# A nanobody against an acyl carrier protein

The target was an acyl carrier protein from Coriobacteriaceae.

Target sequence: MERTEMLEKVAEVAADVLGINQDDITEATTFDDLDADSLDRLQLVTAFEDEFDIEIPEDRLLAISSVGDALDAIEAAQEA

Starting nanobody, numbered sequentially along the chain: EVQLVESGGGLVQAGGSLRLSCVASGITISYGFLAWYRQPPGNERDWVATIYRKLLVYADSVKGRFTVSRDNAKNTLYLQMNSLEPEDTATYYCWDHKRAIWGQGTLVTVSS

Computed backbone of the complex, before any changes:
Amino acid sequence: MERTEMLEKVAEVAADVLGINQDDITEATTFDDLDADSLDRLQLVTAFEDEFDIEIPEDRLLAISSVGDALDAIEAAQEA
Amino acid sequence: EVQLVESGGGLVQAGGSLRLSCVASGITISYGFLAWYRQPPGNERDWVATIYRKLLVYADSVKGRFTVSRDNAKNTLYLQMNSLEPEDTATYYCWDHKRAIWGQGTLVTVSS
């Protein structure tokens, strides 16, 4: 999957989970910028895992702070 | 059929403790994304705590007082509630995030 296509899917999922507009989401967007608390971030990660049919390692889950970090984690999980 | 059944609620004095159980049937909770919510009388359901794999997150209002755990052999999620306050009075619900399933709830009343 191309990274730009992955970003669109991640933005769509994030918008749905957080109740925000996906057009505002870029790779530089942080989950702090989106006012995502710890529960929101778990919900986001599990939604990403479901969307892309992957499992992100726990230590990498804790390191995700931005949309770009999420894309990196998804790419790494898909490459296995 | 998939069900979540809460138990362990009751009347307790402020400062006391209770342990709630959520028994799952029809699903295995060992890898689940599970949560506790509570609904105070006349209010909306509020998030309390969530477990995903080994990750545990708590609402600020319960940190240090409440602990979530899971017993995979019994397919049961627990909520240990210590130092209870009257503001903790609510119906407590177990939630399976992936399947969007609620339990029936168990009432906790904390008297002052």

Every structure and binding outcome here was predicted by computer, not measured.

## CDR2 and its CDR1 neighbour

Trial 1 combined Y31H in CDR1 with L55F in CDR2 and scored level with the parent sequence, the best design so far, which stayed in place. H31 lost the tyrosine's hydrogen bond and packing with target E55, and binder K54 lost its backbone hydrogen bond to target E58. The larger F55 kept target L61 and L62 and also reached L42 and E58, so gains and losses may have cancelled.

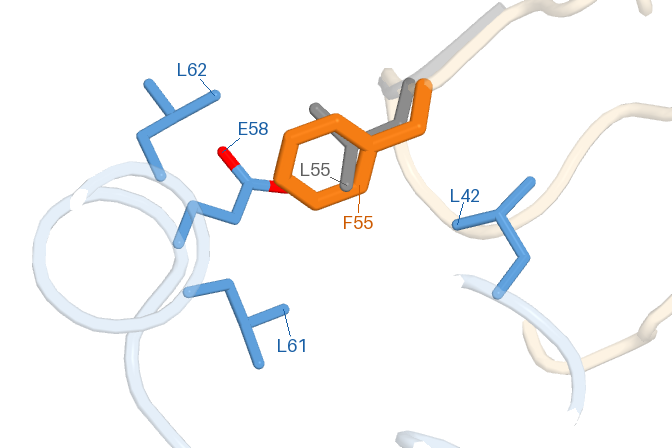
L55F beside target L42, E58, L61 and L62, with the old side chain gray, the new one orange and target residues blue. Only one of the repeated predictions is pictured each time, with dashes for its possible hydrogen bonds; the discussion ignores those that don't recur across predictions.

In trial 2, the CDR2 mutations R53Q, L55F and V57N were predicted to bind far worse. R53 had formed salt bridges with target E49 and E55 and a hydrogen bond to the target's I56 backbone, while V57 had rested on target S38 and L42. The variant could not be placed reliably, but losing a positive charge beside two glutamates was a plausible cause.

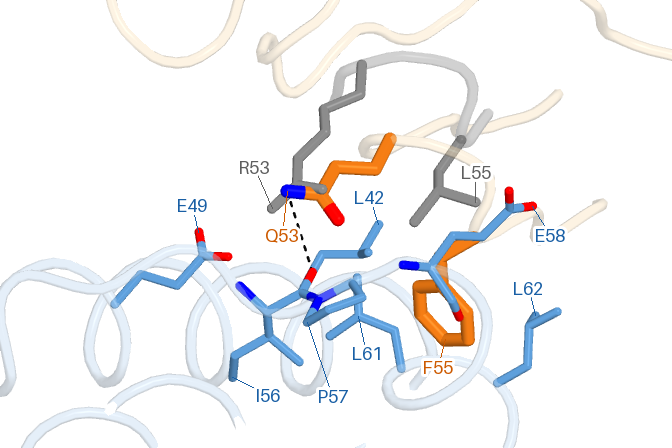
R53Q and L55F with target L42, E49, I56, E58, L61 and L62.

Trial 3, Y31W with R53L, scored far below the parent sequence and gave no dependable binding position. Both original residues had contacted target E55. Leucine can form neither salt bridges nor side-chain hydrogen bonds, though the bulkier W31 may also have contributed.

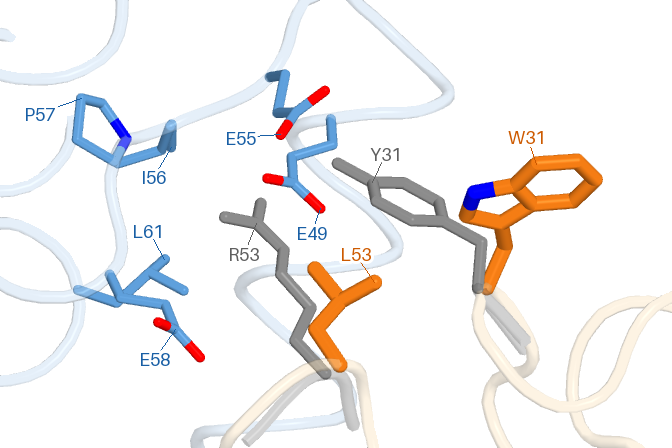
Y31W and R53L laid onto the parent's pose, near target E49, E55, I56 and E58.

Y52S and L55R, both in CDR2, made up trial 4, and predicted binding was much worse. Y52 had lain against target T46 and hydrogen-bonded to E49, a reach that serine lacks. Arginine brought a charge to the position facing target L61 and L62. Either could have mattered, and the modelled complex was too uncertain to tell.

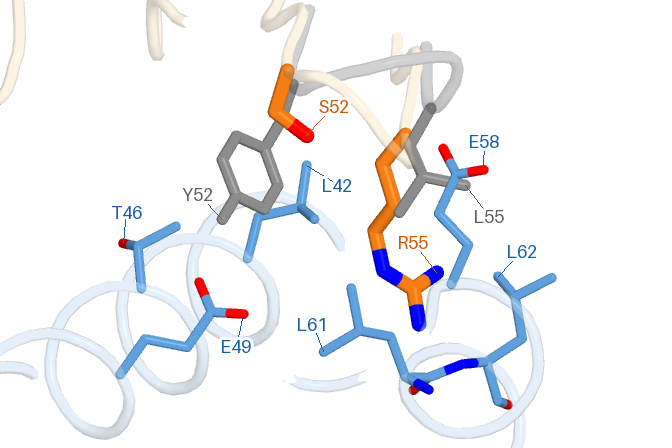
Y52S and L55R laid onto the parent's pose, near target T46, E49, L61 and L62.

Trial 5 paired K54N with L55I in CDR2 and was predicted to bind better, so it became the parent sequence. N54 kept the backbone hydrogen bond and packing with target E58 and added another hydrogen bond to it, as an amide side chain can. The branched I55 retained target L61 and L62 and also touched L42. Both gains were plausible contributors.

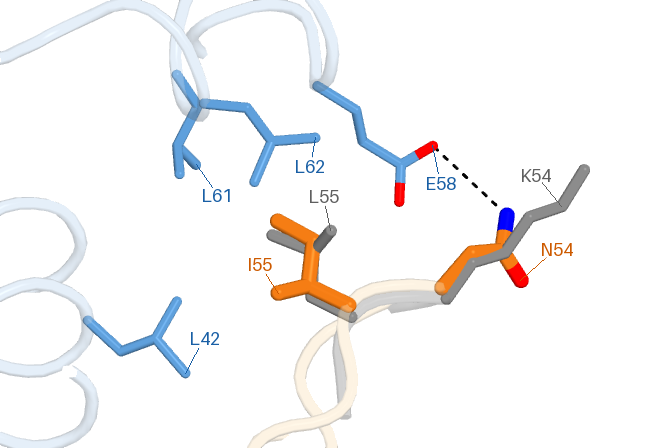
K54N and L55I beside target L42, E58, L61 and L62.

With N54F, I55F and V57A, trial 6 scored far below the new parent sequence, and its placement was unreliable. F54 could not supply asparagine's extra hydrogen bond to target E58, and alanine offered less surface to target S38 and L42. F55 had appeared in trial 1 without a net penalty, which cast more suspicion on the other mutations or their combination.

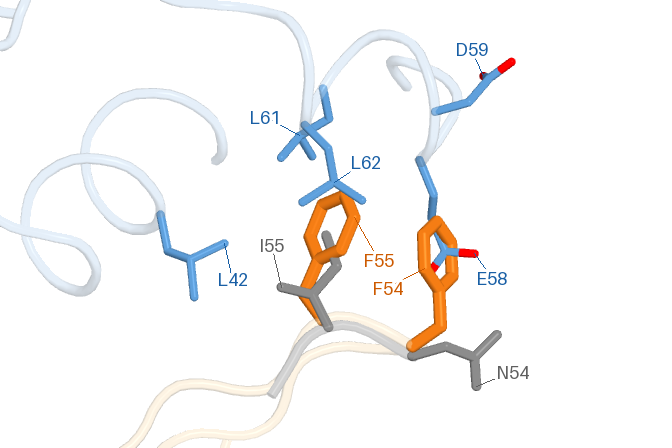
N54F and I55F laid onto the parent's pose, near target L42, E58, L61 and L62.

Trial 7 introduced Y52W and I55V, which were predicted to bind much worse. In the parent sequence, Y52 lay against target L42, T46 and L61 while hydrogen-bonding to E49. Tryptophan is larger and lacks that hydroxyl, and valine offers the target's leucines one carbon fewer than isoleucine. With no trustworthy complex, these remained possible explanations.

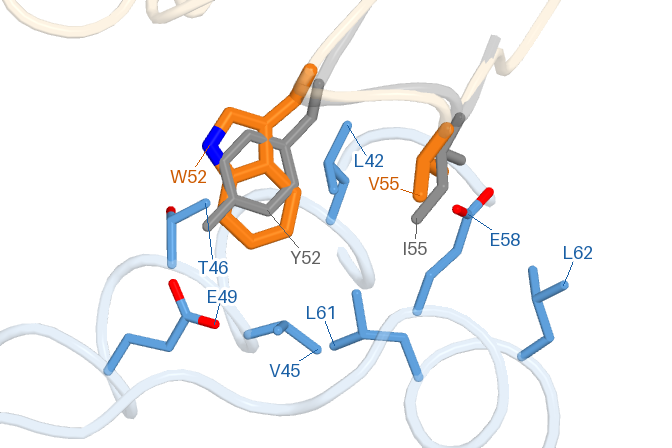
Y52W and I55V with target L42, T46, E49, L61 and L62.

## CDR3 and the binder residues facing the L39–D50 helix

Trial 8, V57I in CDR2 with H97R in CDR3, scored above the parent sequence and replaced it. The longer I57 added target L39 to its contacts with S38 and L42. H97 had only grazed target L39 and Q43, whereas R97 packed against and hydrogen-bonded to T46 and formed a salt bridge with D50. These gains apparently outweighed the loss of binder T50's packing on target L39, and of R53's packing and N54's extra hydrogen bond at target E58.

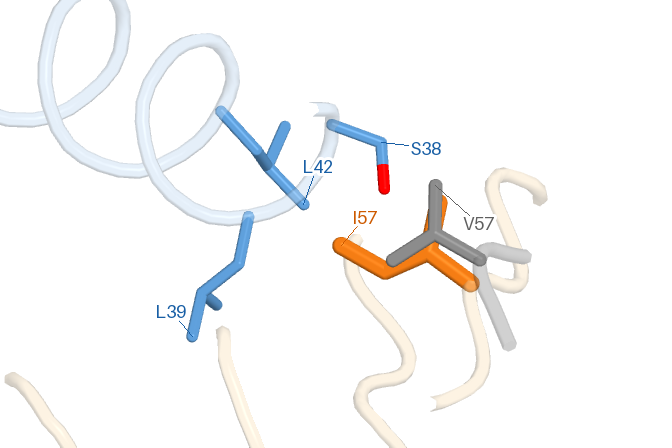
V57I beside target S38, L39 and L42.

For trial 9, F33H in CDR1 joined I55Y and R97N, and the result was predicted to bind far worse. F33 had covered target L42, Q43 and T46, a job for which histidine is smaller and more polar. Tyrosine added bulk where I55 had met target E58, L61 and L62, and neutral asparagine could not keep the salt bridge to target D50. No convincing arrangement emerged to separate these effects.

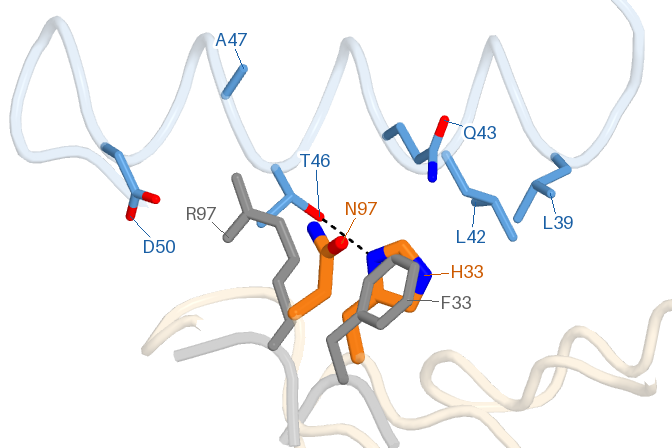
F33H and R97N with target L42, Q43, T46 and D50.

Trial 10 combined T50P and R53H in CDR2 with R97K and fell far below the parent sequence in score, with no credible docked structure. T50 had made little contact, but proline could have distorted the binder's backbone. Mostly neutral histidine was an unlikely match for target E49 and E55. Lysine kept the charge facing target D50, though with less reach than arginine.

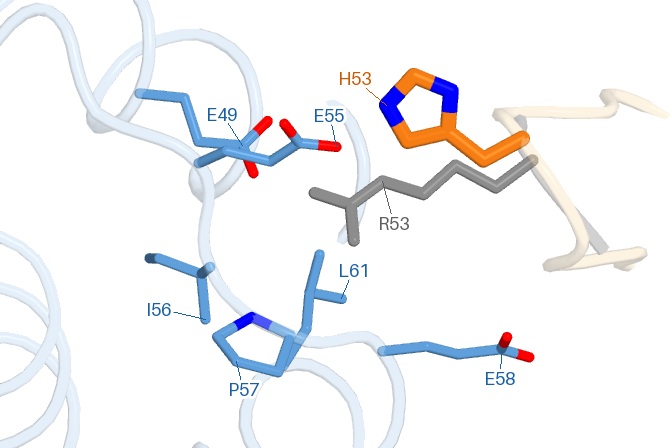
R53H near target E49, E55, I56 and E58.

## The margins of CDR1 and CDR2

S30E and Y31N in CDR1, together with L56I in CDR2, were predicted to bind better in trial 11, and all three entered the parent sequence. None of these binder positions touched the target consistently before or after, since Y31 had already lost its contact with target E55. The contacts therefore did not explain the improvement.

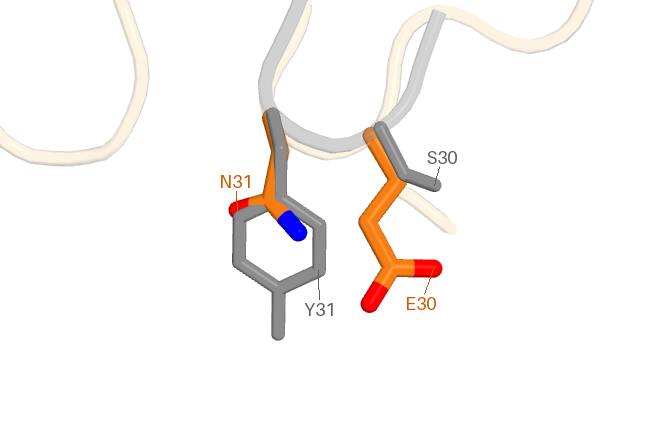
S30E and Y31N, with no target residue close enough to be drawn.

## The centre of CDR2 and position 97

Trial 12 made Y52F and R97S and scored far below the parent sequence. F52 kept target L42 and T46 and added L61, but without a hydroxyl it lost the hydrogen bond to E49. S97 gave up target T46 and D50, and binder N54 lost its backbone hydrogen bond to target E58. Binder K98 took over the D50 salt bridge and binder T50 regained target L39, evidently without making up the difference.

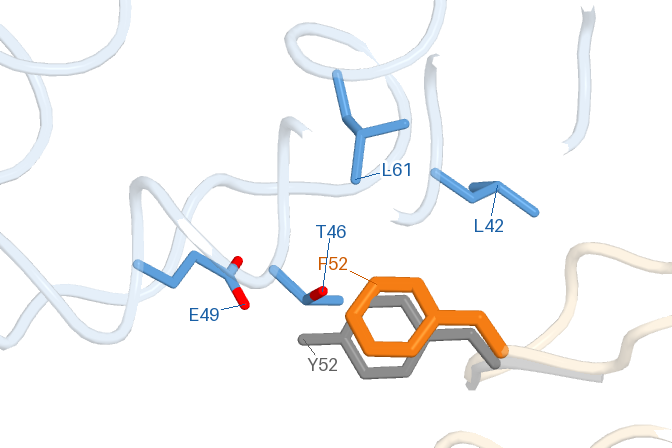
Y52F beside target L42, T46, E49 and L61.

The conservative pair I55V and I57L, in trial 13, was predicted to bind worse. V55 still touched target E58 and L62, and L57 still touched target S38, L39 and L42. However, binder N54 exchanged its backbone hydrogen bond to target E58 for simple packing. Small differences in side-chain shape may have shifted the loop.

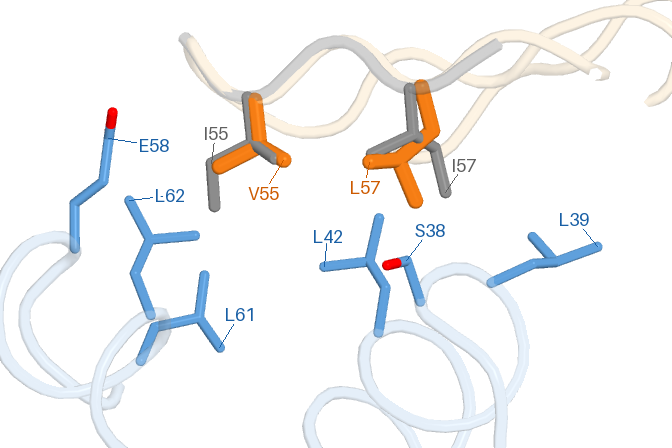
I55V and I57L beside target S38, L39, L42, E58 and L62.

R53F with R97H scored much lower than the parent sequence in trial 14. F53 made no lasting contact, giving up the salt bridges to target E49 and E55 and the hydrogen bond to the target's I56 backbone. H97 hydrogen-bonded to target Q43 in place of T46 packing and the D50 salt bridge. Binder T50 regained target L39, while N54 lost its backbone bond to target E58. Removing both arginines from this acidic surface was the likeliest cause.

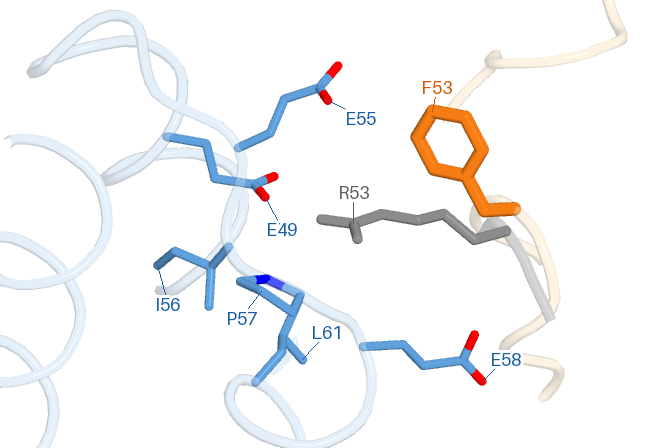
R53F near target E49, E55, I56 and E58.

In trial 15, Y52F and I55L were predicted to bind far worse, and the variant's position on the target was uncertain. Leucine had served at position 55 in the starting design, so the missing hydroxyl for target E49 was the stronger suspect, although reverting I55 could also have hurt.

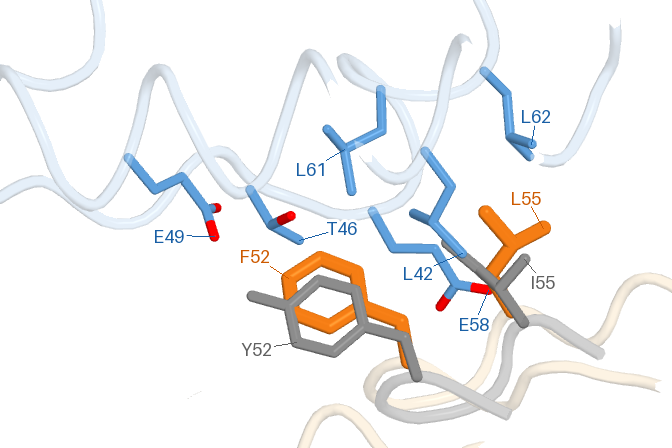
Y52F and I55L with target L42, T46, E49, E58 and L62.

Trial 16, Y52L with I57L, scored far below the parent sequence and produced no reliable complex. L52 lacked both the ring that had covered target L42 and T46 and the hydroxyl for E49. L57 had kept its contacts in trial 13, which pointed toward position 52 without isolating it.

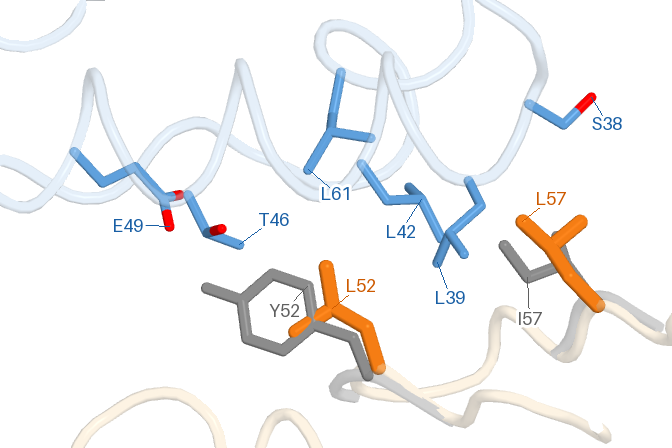
Y52L and I57L with target S38, L39, L42, T46 and E49.

## What the target wants from a binder

The best design came from trial 11 and carried S30E, Y31N, K54N, L55I, L56I, V57I and H97R. It was predicted to bind far better than the starting nanobody, with a confidently modelled interface.

Final sequence: EVQLVESGGGLVQAGGSLRLSCVASGITIENGFLAWYRQPPGNERDWVATIYRNIIIYADSVKGRFTVSRDNAKNTLYLQMNSLEPEDTATYYCWDRKRAIWGQGTLVTVSS

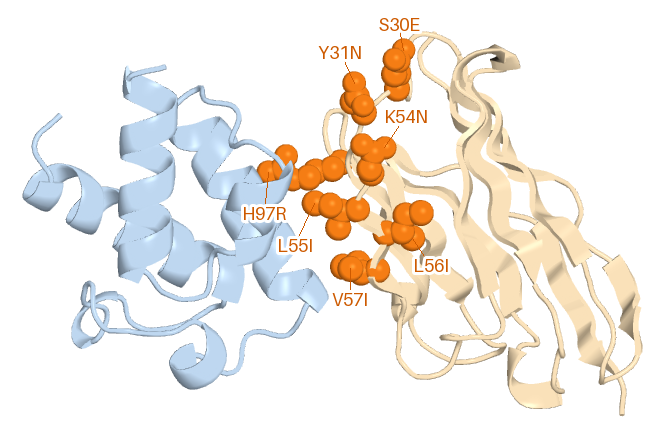
The final complex, with the target pale blue, the binder pale orange and side chains that differ from the start as orange spheres.

The predictions favored hydrophobic cover for the target's helices. Binder F33 lay on target L42 and T46, framework W47 on L39, I57 on S38, L39 and L42, and I55 on E58 and L62. The best design had isoleucine at both 55 and 57, and even near relatives scored lower when swapped in together.

For the target's acidic residues, the predictions favored long positive side chains and well-placed hydrogen bonds. Binder R53 paired with target E49 and E55, R97 paired with D50, and N54's backbone bonded to E58. Binder Y52 served both needs, with its ring on target L42 and T46 and its hydroxyl on E49.

The changes to avoid were replacements of Y52, R53 or R97, since every variant containing one scored far below its parent sequence. Mutations always came in groups, however, so each residue's individual importance remained an inference.